# Mutations at the interface of a minibinder and a Sulfolobaceae thioesterase domain

An arginine marked the binding site on the target, a thioesterase domain-containing protein from Sulfolobaceae. It followed a glycine and a lysine in a loop, beside strands bearing both hydrophobic and charged side chains. The binder was a helical miniprotein of 89 residues.

Target sequence: MSVTQQDLITYIESHPMSKLLELKVEEITEDRVVVKFPFKELISIPGDMVHGGISMYVLDTVCWSVARLVSDTQVLTLELKFSFLEPLKGKEFRVIGKILKKGKRTIFAEGEIYNDKGKLCVKALGTFMKVN

Starting binder sequence: SSEEVWDKMEELYVALHELLVESRNDPEKFKVAADAKMVALDAMIKVILNEDSQSEEAMRKLLKIQVEAARPVYEKLGLPVSELEKYLQ

In silico complex, binder last:
């Protein structure tokens, strides 16, 4: 069953973890999901950088969301690959999920986190399987 | 067409994933299935990221690589290797 943009906003923003992070949807288009979240000491590690696990959570959220958006059925994550390119530091972060390829059985999505200077800090490649 | 070749690459990748799940309690079977699944995934990623890999001819070469990686999985699991020929049609 297909999902609406409002369904995705609710999915992304209403989860208790997302409320803790203050994760907010900035944009949803036909093949793209963009969210933002602020820096908080609660989610940091020494050096005022975001914990890598938080980065993985938000990237999973946007990759799955954009994959679900373009799917007429539920999707299951098969693989998530993360590349940590630079410590994630700053006051606010933008997370972008976009479709790389949609097939009959699989969906490939890409996720990116940018700091508030516009620098790419973390990248993800997500592989999803459509379920009947 | 290149779309038809993609469909076959996709089907074989999903089949290898399913064989990996079935093999989770047998380390030797799991290893051979995991290796094959990673080869299949790499081939699909090349098609996605590299325009030189998106022609039907290039994709058929990548699909053949997937099939060759899948052959030892079928052998190890006792599945008919001849079933892999459908992907090369």
């Amino acid at each position: 069953m297909s999902v609406t943009q409002q369904d995705l906003i609710t999915y992304i923003e209403s989860h208790p973890m997302s409320k803790l992070l203050e994760l907010k949807v900035e944009e949803i288009t036909e093949d793209r999901v963009v969210v933002k979240f602020p820096f908080k000491e609660l989610i940091s590690i020494p050096g005022d950088m975001v914990h890598g696990g938080i980065s993985m959570y938000v990237l999973d959220t946007v990759c799955w969301s954009v994959a679900r958006l373009v799917s007429d059925t539920q999707v299951l994550t098969l693989e998530l690959k993360f590349s940590f390119l630079e410590p994630l530091k700053g006051k606010e972060f933008r997370v972008i999920g976009k479709i790389l390829k949609k097939g009959k059985r699989t969906i490939f999505a890409e996720g990116e986190i940018y700091n508030d200077k516009g620098k790419l800090c973390v990248k993800a490649l997500g592989t999803f399987m459509k379920v009947n | 067409s290149s779309e038809e070749v993609w469909d076959k690459m996709e089907e074989l990748y999903v089949a290898l994933h399913e064989l990996l799940v079935e093999s989770r309690n047998d380390p030797e079977k799991f290893k051979v299935a995991a290796d094959a699944k990673m080869v299949a995934l790499d081939a699909m990623i090349k098609v996605i990221l590299n325009e030189d890999s998106q022609s039907e001819e290039a994709m058929r070469k990548l699909l053949k690589i997937q099939v060759e990686a899948a052959r030892p999985v079928y052998e190890k699991l006792g599945l008919p290797v001849s079933e892999l020929e459908k992907y090369l049609q």

All structures and outcomes here came from prediction, not measurement.

In the starting model, binder helix 1 lay against the target loop of Gly103, Lys104 and Arg105 and reached the adjoining strands. Helix 2 covered strand residues including target Glu79, Leu100, Phe108 and Leu125. Each design was made from the best design so far and compared with it.

## The basic loop and the neighbouring strands

Relative to the starting design, p.Glu10Leu/p.Glu11Ser/p.Ile48Leu gave a far poorer predicted binder. Binder Glu10 had hydrogen-bonded to the backbone of target Lys104, Arg105 and Thr106, and to the Thr106 side chain. Binder Glu11 had formed a salt bridge with target Arg105, while Ile48 on helix 2 had rested on target Leu100, Lys101 and Phe108. The variant could not be placed reliably. Removing acids beside a basic loop was a plausible cause, although no mutation was isolated.

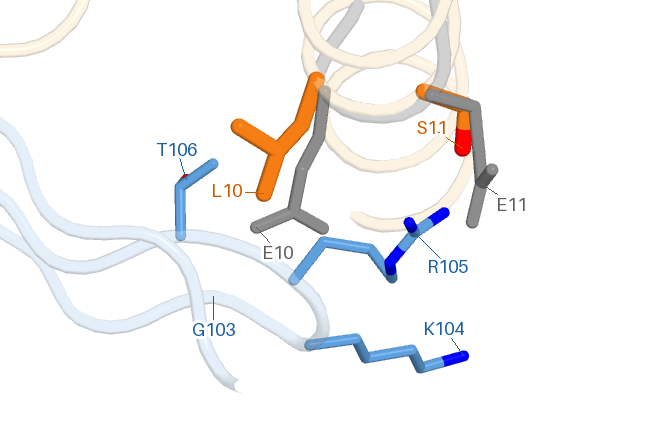
Binder p.Glu10Leu/p.Glu11Ser is overlaid on the earlier pose, with old side chains gray, new ones orange and target Gly103 to Thr106 blue. Here and below, any dashes link polar atoms that lie close in one sampled model; the description keeps to bonds found in a majority of the models.

Carrying p.Met44Arg, the modelled complex appeared far less stable. Met44, on binder helix 2, had packed against target Phe108, and the arginine variant had no dependable binding mode. A flexible, nonpolar methionine suits an aromatic surface, whereas burying a charge there was probably costly.

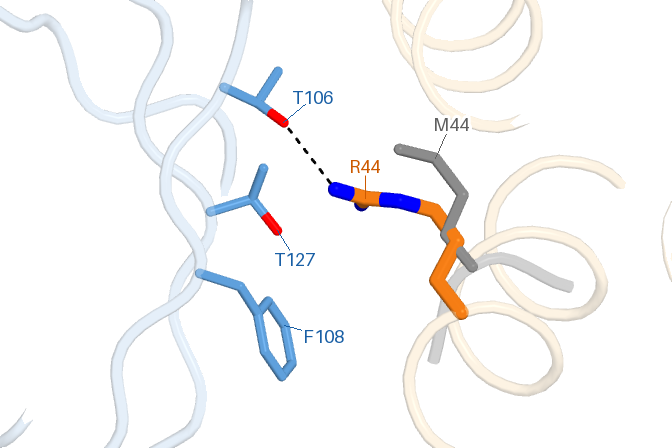
Binder p.Met44Arg is shown with target Thr106, Phe108 and Thr127.

The prediction for p.Glu10Lys/p.Lys37Met/p.Met44Ile suggested much poorer binding. The mutations reversed the charge facing the target loop, removed the helix 2 lysine that had paired with target Glu79, and put a branched side chain where methionine had met target Phe108. With the binder's position uncertain, any of these could have contributed.

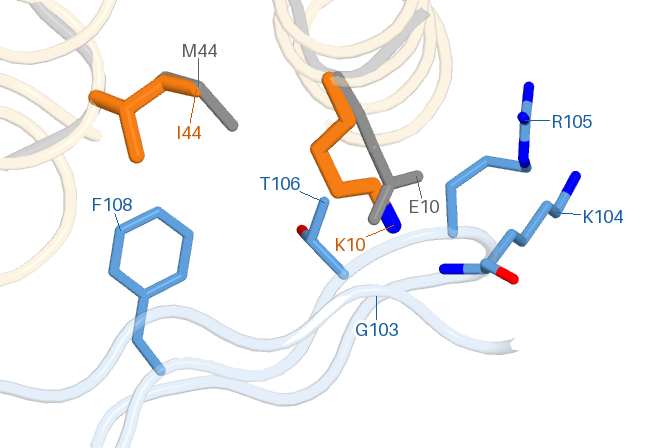
Binder p.Glu10Lys/p.Met44Ile is overlaid on the earlier pose beside target Gly103 to Thr106 and Phe108.

The modelled complex suggested that p.Asp7Gly/p.Glu10Asn/p.Glu11Lys greatly loosened binding. Binder Asp7 had formed a salt bridge with target Lys104, so this design stripped helix 1 of the acids engaging the loop, and no reliable arrangement emerged. Asparagine can hydrogen-bond but is neutral and shorter than glutamate, and glycine may also have weakened the helix.

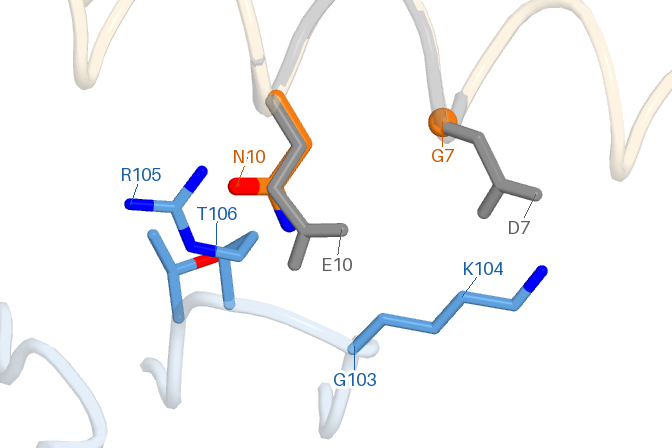
Binder p.Asp7Gly/p.Glu10Asn is superimposed on the earlier pose near target Gly103 to Thr106.

With p.Asp7Gln/p.Tyr13His/p.Val14Thr, the predicted complex seemed far more loosely bound. On binder helix 1, Tyr13 had leaned on target Leu78, and Val14 on target Arg105 and Met129. The new contacts could not be established. A smaller ring at position 13 and a hydroxyl at 14 may have eroded nonpolar packing, while glutamine offered target Lys104 no countercharge.

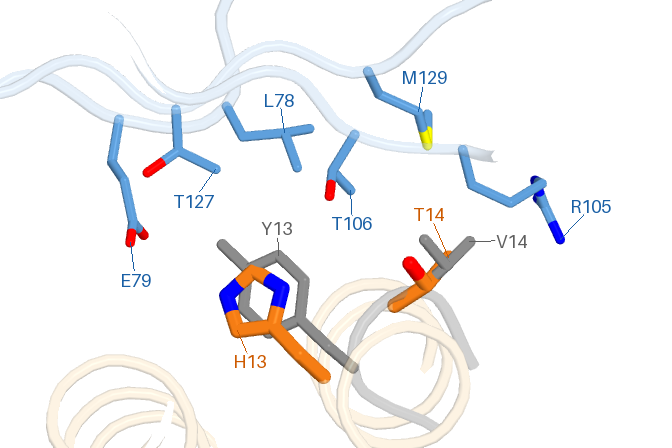
Binder p.Tyr13His/p.Val14Thr is shown among target residues including Leu78, Arg105 and Met129.

Relative to the best design so far, still the starting one, p.Asp7His/p.Glu11Lys/p.Ile45Ala made a much poorer predicted binder. It lacked the acidic partners of target Lys104 and Arg105, as well as the helix 2 isoleucine that had touched target Leu125. Charge repulsion and lost packing were both plausible, but the model gave no trustworthy placement to distinguish them.

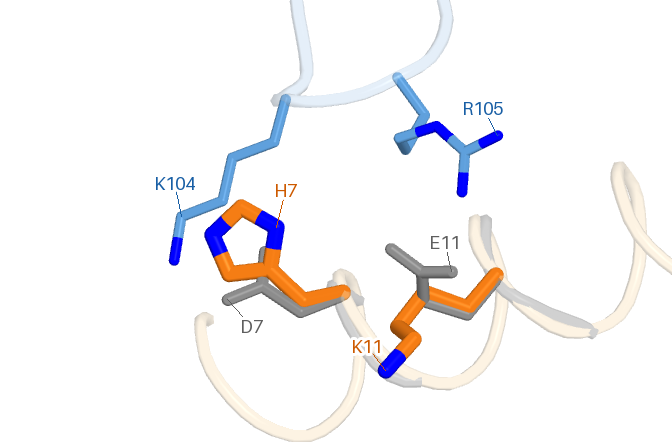
Binder p.Asp7His/p.Glu11Lys is overlaid on the earlier pose beside target Lys104 and Arg105.

Carrying p.Trp6Val, the computed complex appeared less stable. Trp6 on binder helix 1 had covered target Lys101 and Phe108, whereas valine only grazed Lys101. Binder Tyr13 gained contact with target Phe108 and binder Glu51 paired with target Lys101, but binder Glu11 lost its salt bridge to target Arg105. The new contacts apparently did not compensate for the broad indole ring.

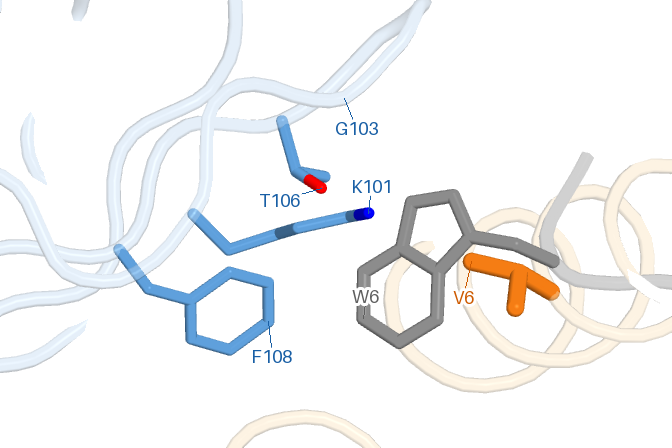
Binder p.Trp6Val is shown with target Lys101, Gly103, Thr106 and Phe108.

## The hydrophobic strand surface and its rim

The prediction for p.Glu11Asp/p.Glu18Phe/p.Leu49Phe suggested better binding, and this became the best design so far. Binder Asp11 kept the salt bridge to target Arg105 without glutamate's packing. On helix 1, Glu18 had only brushed that arginine, whereas Phe18 lay against target Met129. On helix 2, Phe49 reached target Leu100, where leucine had made no lasting contact. Added hydrophobic coverage may have outweighed the loss of the salt bridge between binder Asp7 and target Lys104, although no single mutation could be credited.

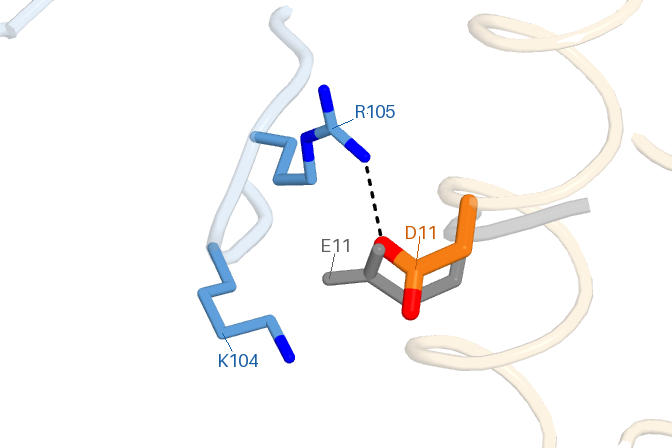
Binder p.Glu11Asp is shown with target Lys104 and Arg105.

Modelling suggested that p.Met44Ala/p.Ile45Asp/p.Ile48Val greatly loosened binding compared with this new best. Binder Ala44 still met target Phe108, and binder Val48 touched target Leu100 as well as Lys101 and Phe108. Binder position 45 exchanged packing on target Leu125 for a salt bridge with target Lys81. Helix 2 gained contacts elsewhere, while binder Asp7 and Val14 lost theirs with target Lys104 and Met129, respectively. Smaller side chains and a charge probably filled this hydrophobic region poorly, despite the new interactions.

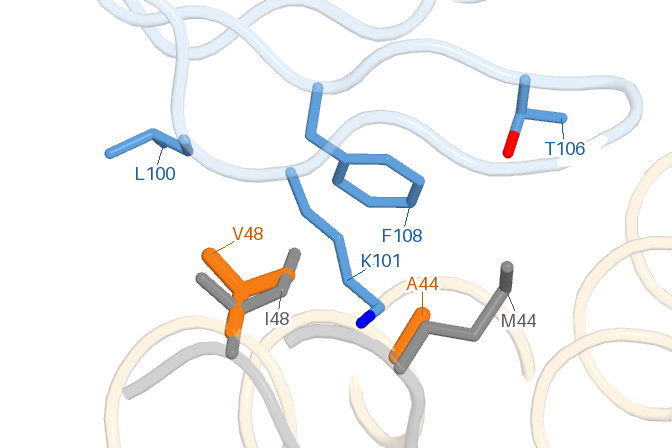
Binder p.Met44Ala/p.Ile48Val is shown with target Leu100, Lys101, Thr106 and Phe108.

With p.Asp11Tyr/p.Tyr13Glu/p.Ile48Ser, the modelled complex seemed much more loosely bound. Binder Asp11 had paired with target Arg105, binder Tyr13 had touched target Leu78 and hydrogen-bonded to Thr127, and binder Ile48 had covered target Lys101 and Phe108. The variant found no convincing position, perhaps because it gave up a charge pair and nonpolar surface together.

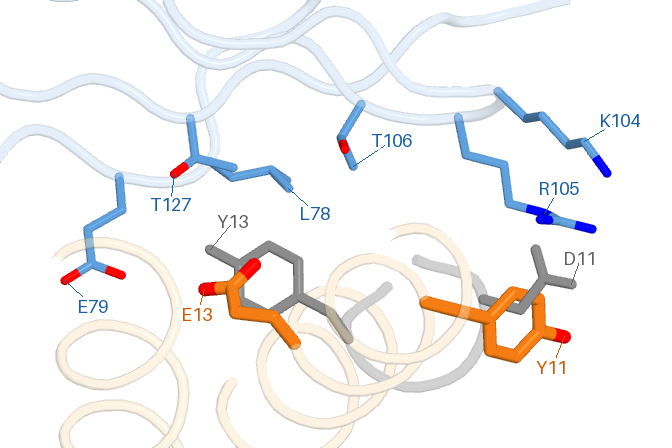
Binder p.Asp11Tyr/p.Tyr13Glu is shown among target residues including Leu78, Glu79, Arg105 and Thr127.

## The binder periphery and target Glu79

Relative to the best design so far, p.Ser55Thr made a far poorer predicted binder. Ser55 lay in a binder loop without persistent target contact, yet the variant could not be positioned with confidence. The contacts did not explain this result.

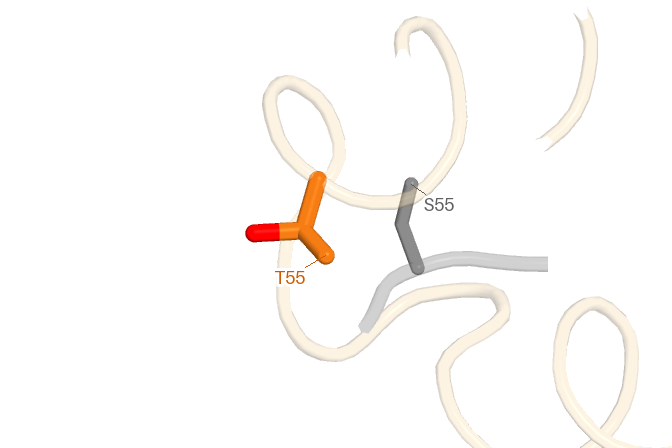
Binder p.Ser55Thr is overlaid on the earlier pose, with no target residue near enough to draw.

Carrying p.Lys37Ala/p.Ser55Thr/p.Lys76Ala, the predicted complex appeared less stable. Alanine at binder position 37 lost the packing and salt bridge with target Glu79, while position 55 and helix 3 position 76 stayed out of steady contact. Binder Asp7 and Glu10 also lost packing on target Lys104 and Thr106, respectively. The missing charge pair may have mattered, but it was unclear why the decline was milder than with p.Ser55Thr alone.

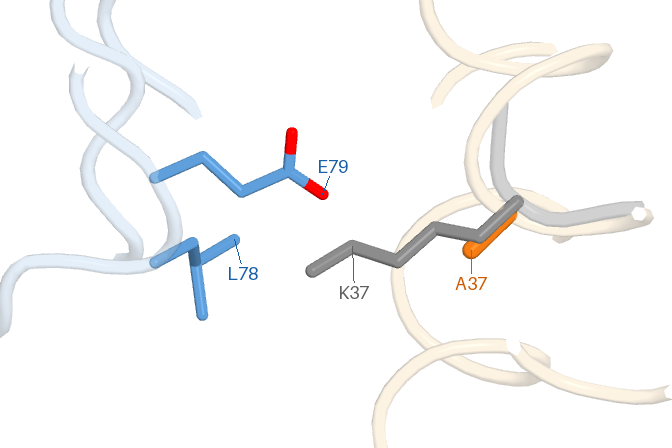
Binder p.Lys37Ala is shown with target Leu78 and Glu79.

## Helix 1 along target Lys104 and Arg105

The prediction for p.Asp7Glu suggested better binding, and the mutation was carried forward. Both acids packed against target Lys104. Binder Tyr13 gained packing on target Thr127, while binder Glu10 and Lys37 lost packing on target Lys104 and Glu79, respectively. Glutamate keeps the charge, reaches further and generally favours helices more than aspartate. The reach or helix preference may have helped, since no new salt bridge appeared.

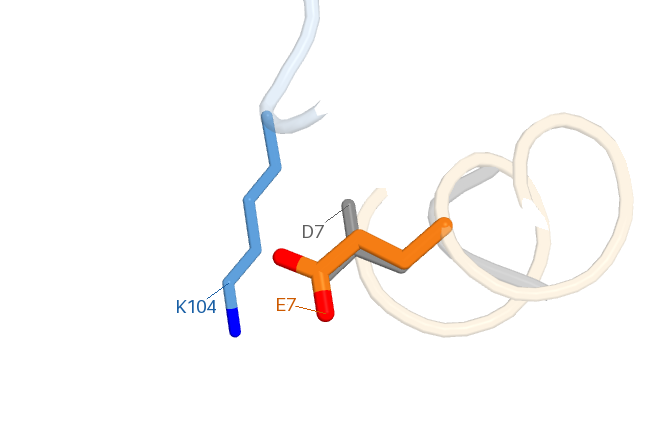
Binder p.Asp7Glu is shown beside target Lys104.

The modelled complex suggested that p.Ala15Asp/p.Lys31Ala/p.Met38Gln tightened binding, making this the best design so far. None of the replaced residues had steadily touched the target. Asp15 on helix 1 now joined binder Asp11 in pairing with target Arg105. On helix 2, Ala31 remained unengaged and Gln38 skimmed target Lys81. Binder Leu41 gained target Leu125, and target Phe108 gained binder Ile45 but lost binder Trp6. An arginine can engage several carboxylates, so the added acid was a plausible contributor, though it was not tested alone.

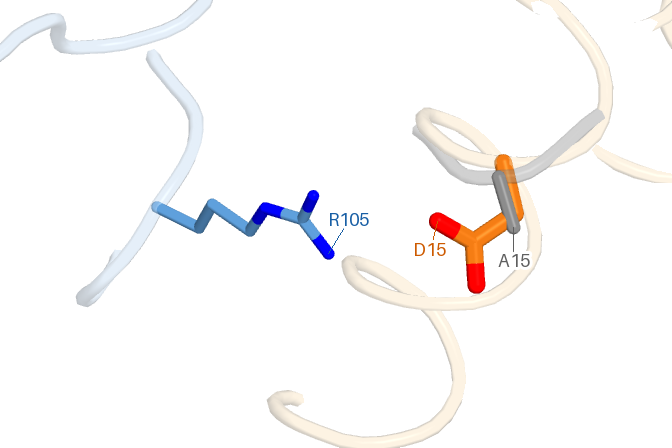
Binder p.Ala15Asp is shown beside target Arg105.

With p.Trp6His/p.Glu7Ala/p.His17Met, the computed complex seemed far more loosely bound. On helix 1, His6 and Met17 retained contact with target Lys101 and Leu78, respectively, but Ala7 scarcely reached target Lys104. The packing just gained by binder Leu41 and Ile45 disappeared. The result fitted the earlier preferences for tryptophan at position 6 and glutamate at 7, without separating the mutations.

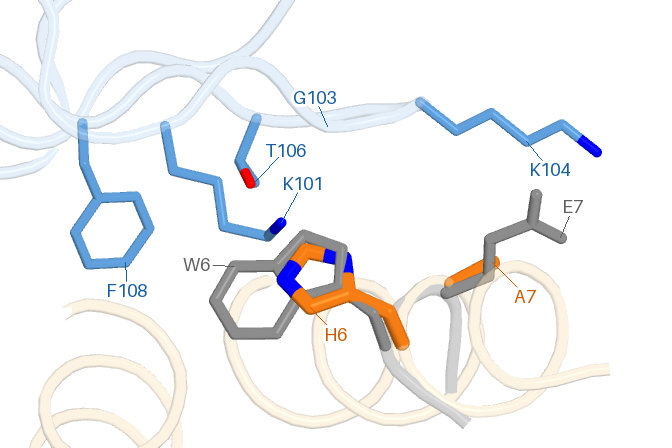
Binder p.Trp6His/p.Glu7Ala is shown among target residues including Lys101, Lys104 and Phe108.

Relative to the best design so far, p.Glu10Leu produced a far poorer predicted binder. Leucine's side chain could not replace the hydrogen bonds from binder Glu10 to the target backbone at Lys104 to Thr106 or to the Thr106 hydroxyl, and no reliable placement remained. This isolated mutation suggested that the carboxylate anchored the loop, consistent with the earlier designs carrying leucine, lysine or asparagine there.

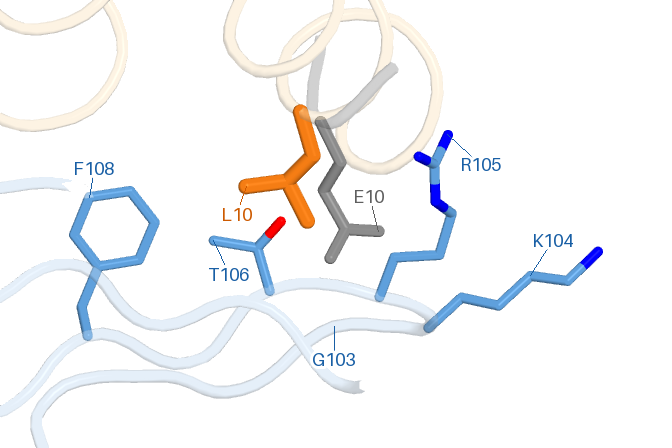
Binder p.Glu10Leu is superimposed on the earlier pose near target Gly103 to Thr106 and Phe108.

## Helix 2 over target Phe108 and Leu125

Carrying p.Leu41Val, the modelled complex appeared about as stable as the best design so far, and the mutation was not kept. The shorter side chain retained target Phe108 but no longer reached Leu125. Binder Tyr13 and Lys37 lost their polar interactions with target Glu79, and binder Ile45 lost target Phe108. The contacts did not explain why these losses were tolerated.

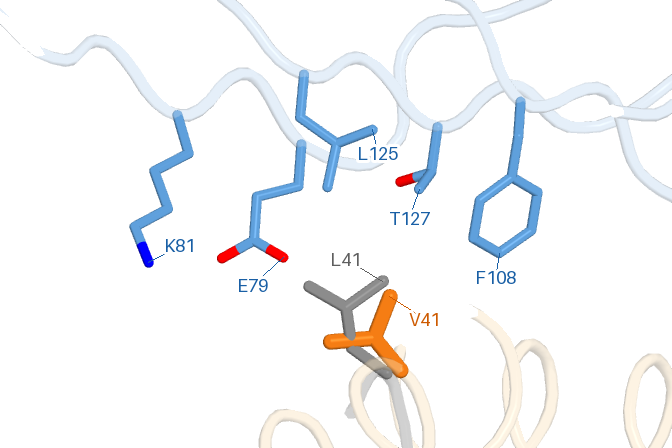
Binder p.Leu41Val is shown among target residues including Glu79, Phe108 and Leu125.

## The whole interface

The best design overall carried p.Asp7Glu/p.Glu11Asp/p.Ala15Asp/p.Glu18Phe/p.Lys31Ala/p.Met38Gln/p.Leu49Phe. It was predicted to bind far better than the starting design, through a confidently modelled interface.

Final binder sequence: SSEEVWEKMEDLYVDLHFLLVESRNDPEKFAVAADAKQVALDAMIKVIFNEDSQSEEAMRKLLKIQVEAARPVYEKLGLPVSELEKYLQ

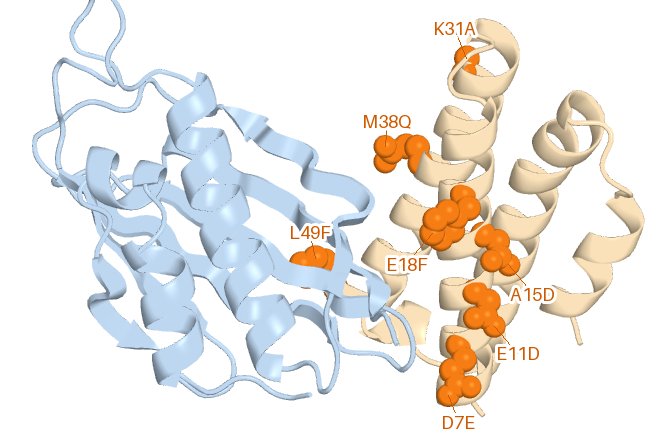
The final complex is shown with the target pale blue, the binder pale orange and side chains that differ from the start as orange spheres.

The predictions favoured an acidic helix face against the target's basic loop. Binder Glu10 supplied hydrogen bonds to the backbone, glutamate was preferred to aspartate at binder position 7 beside target Lys104, and binder Asp11 and Asp15 paired with target Arg105.

Over the strands, the predictions favoured substantial nonpolar side chains. Single mutations supported binder Trp6, against target Lys101, and binder Met44, against target Phe108. Evidence for binder Tyr13, Val14, Ile45 and Ile48 came only from combined mutations. The same held for binder Lys37 opposite target Glu79, and for binder Phe18 and Phe49, which reached target Met129 and Leu100. Binder position 41 accepted leucine or valine.

The predictions disfavoured replacing binder Glu10, removing or reversing the negative charge facing the loop, and placing very small or charged side chains over target Phe108 and Leu125. They also disfavoured threonine at binder position 55, even though that residue lay outside the interface.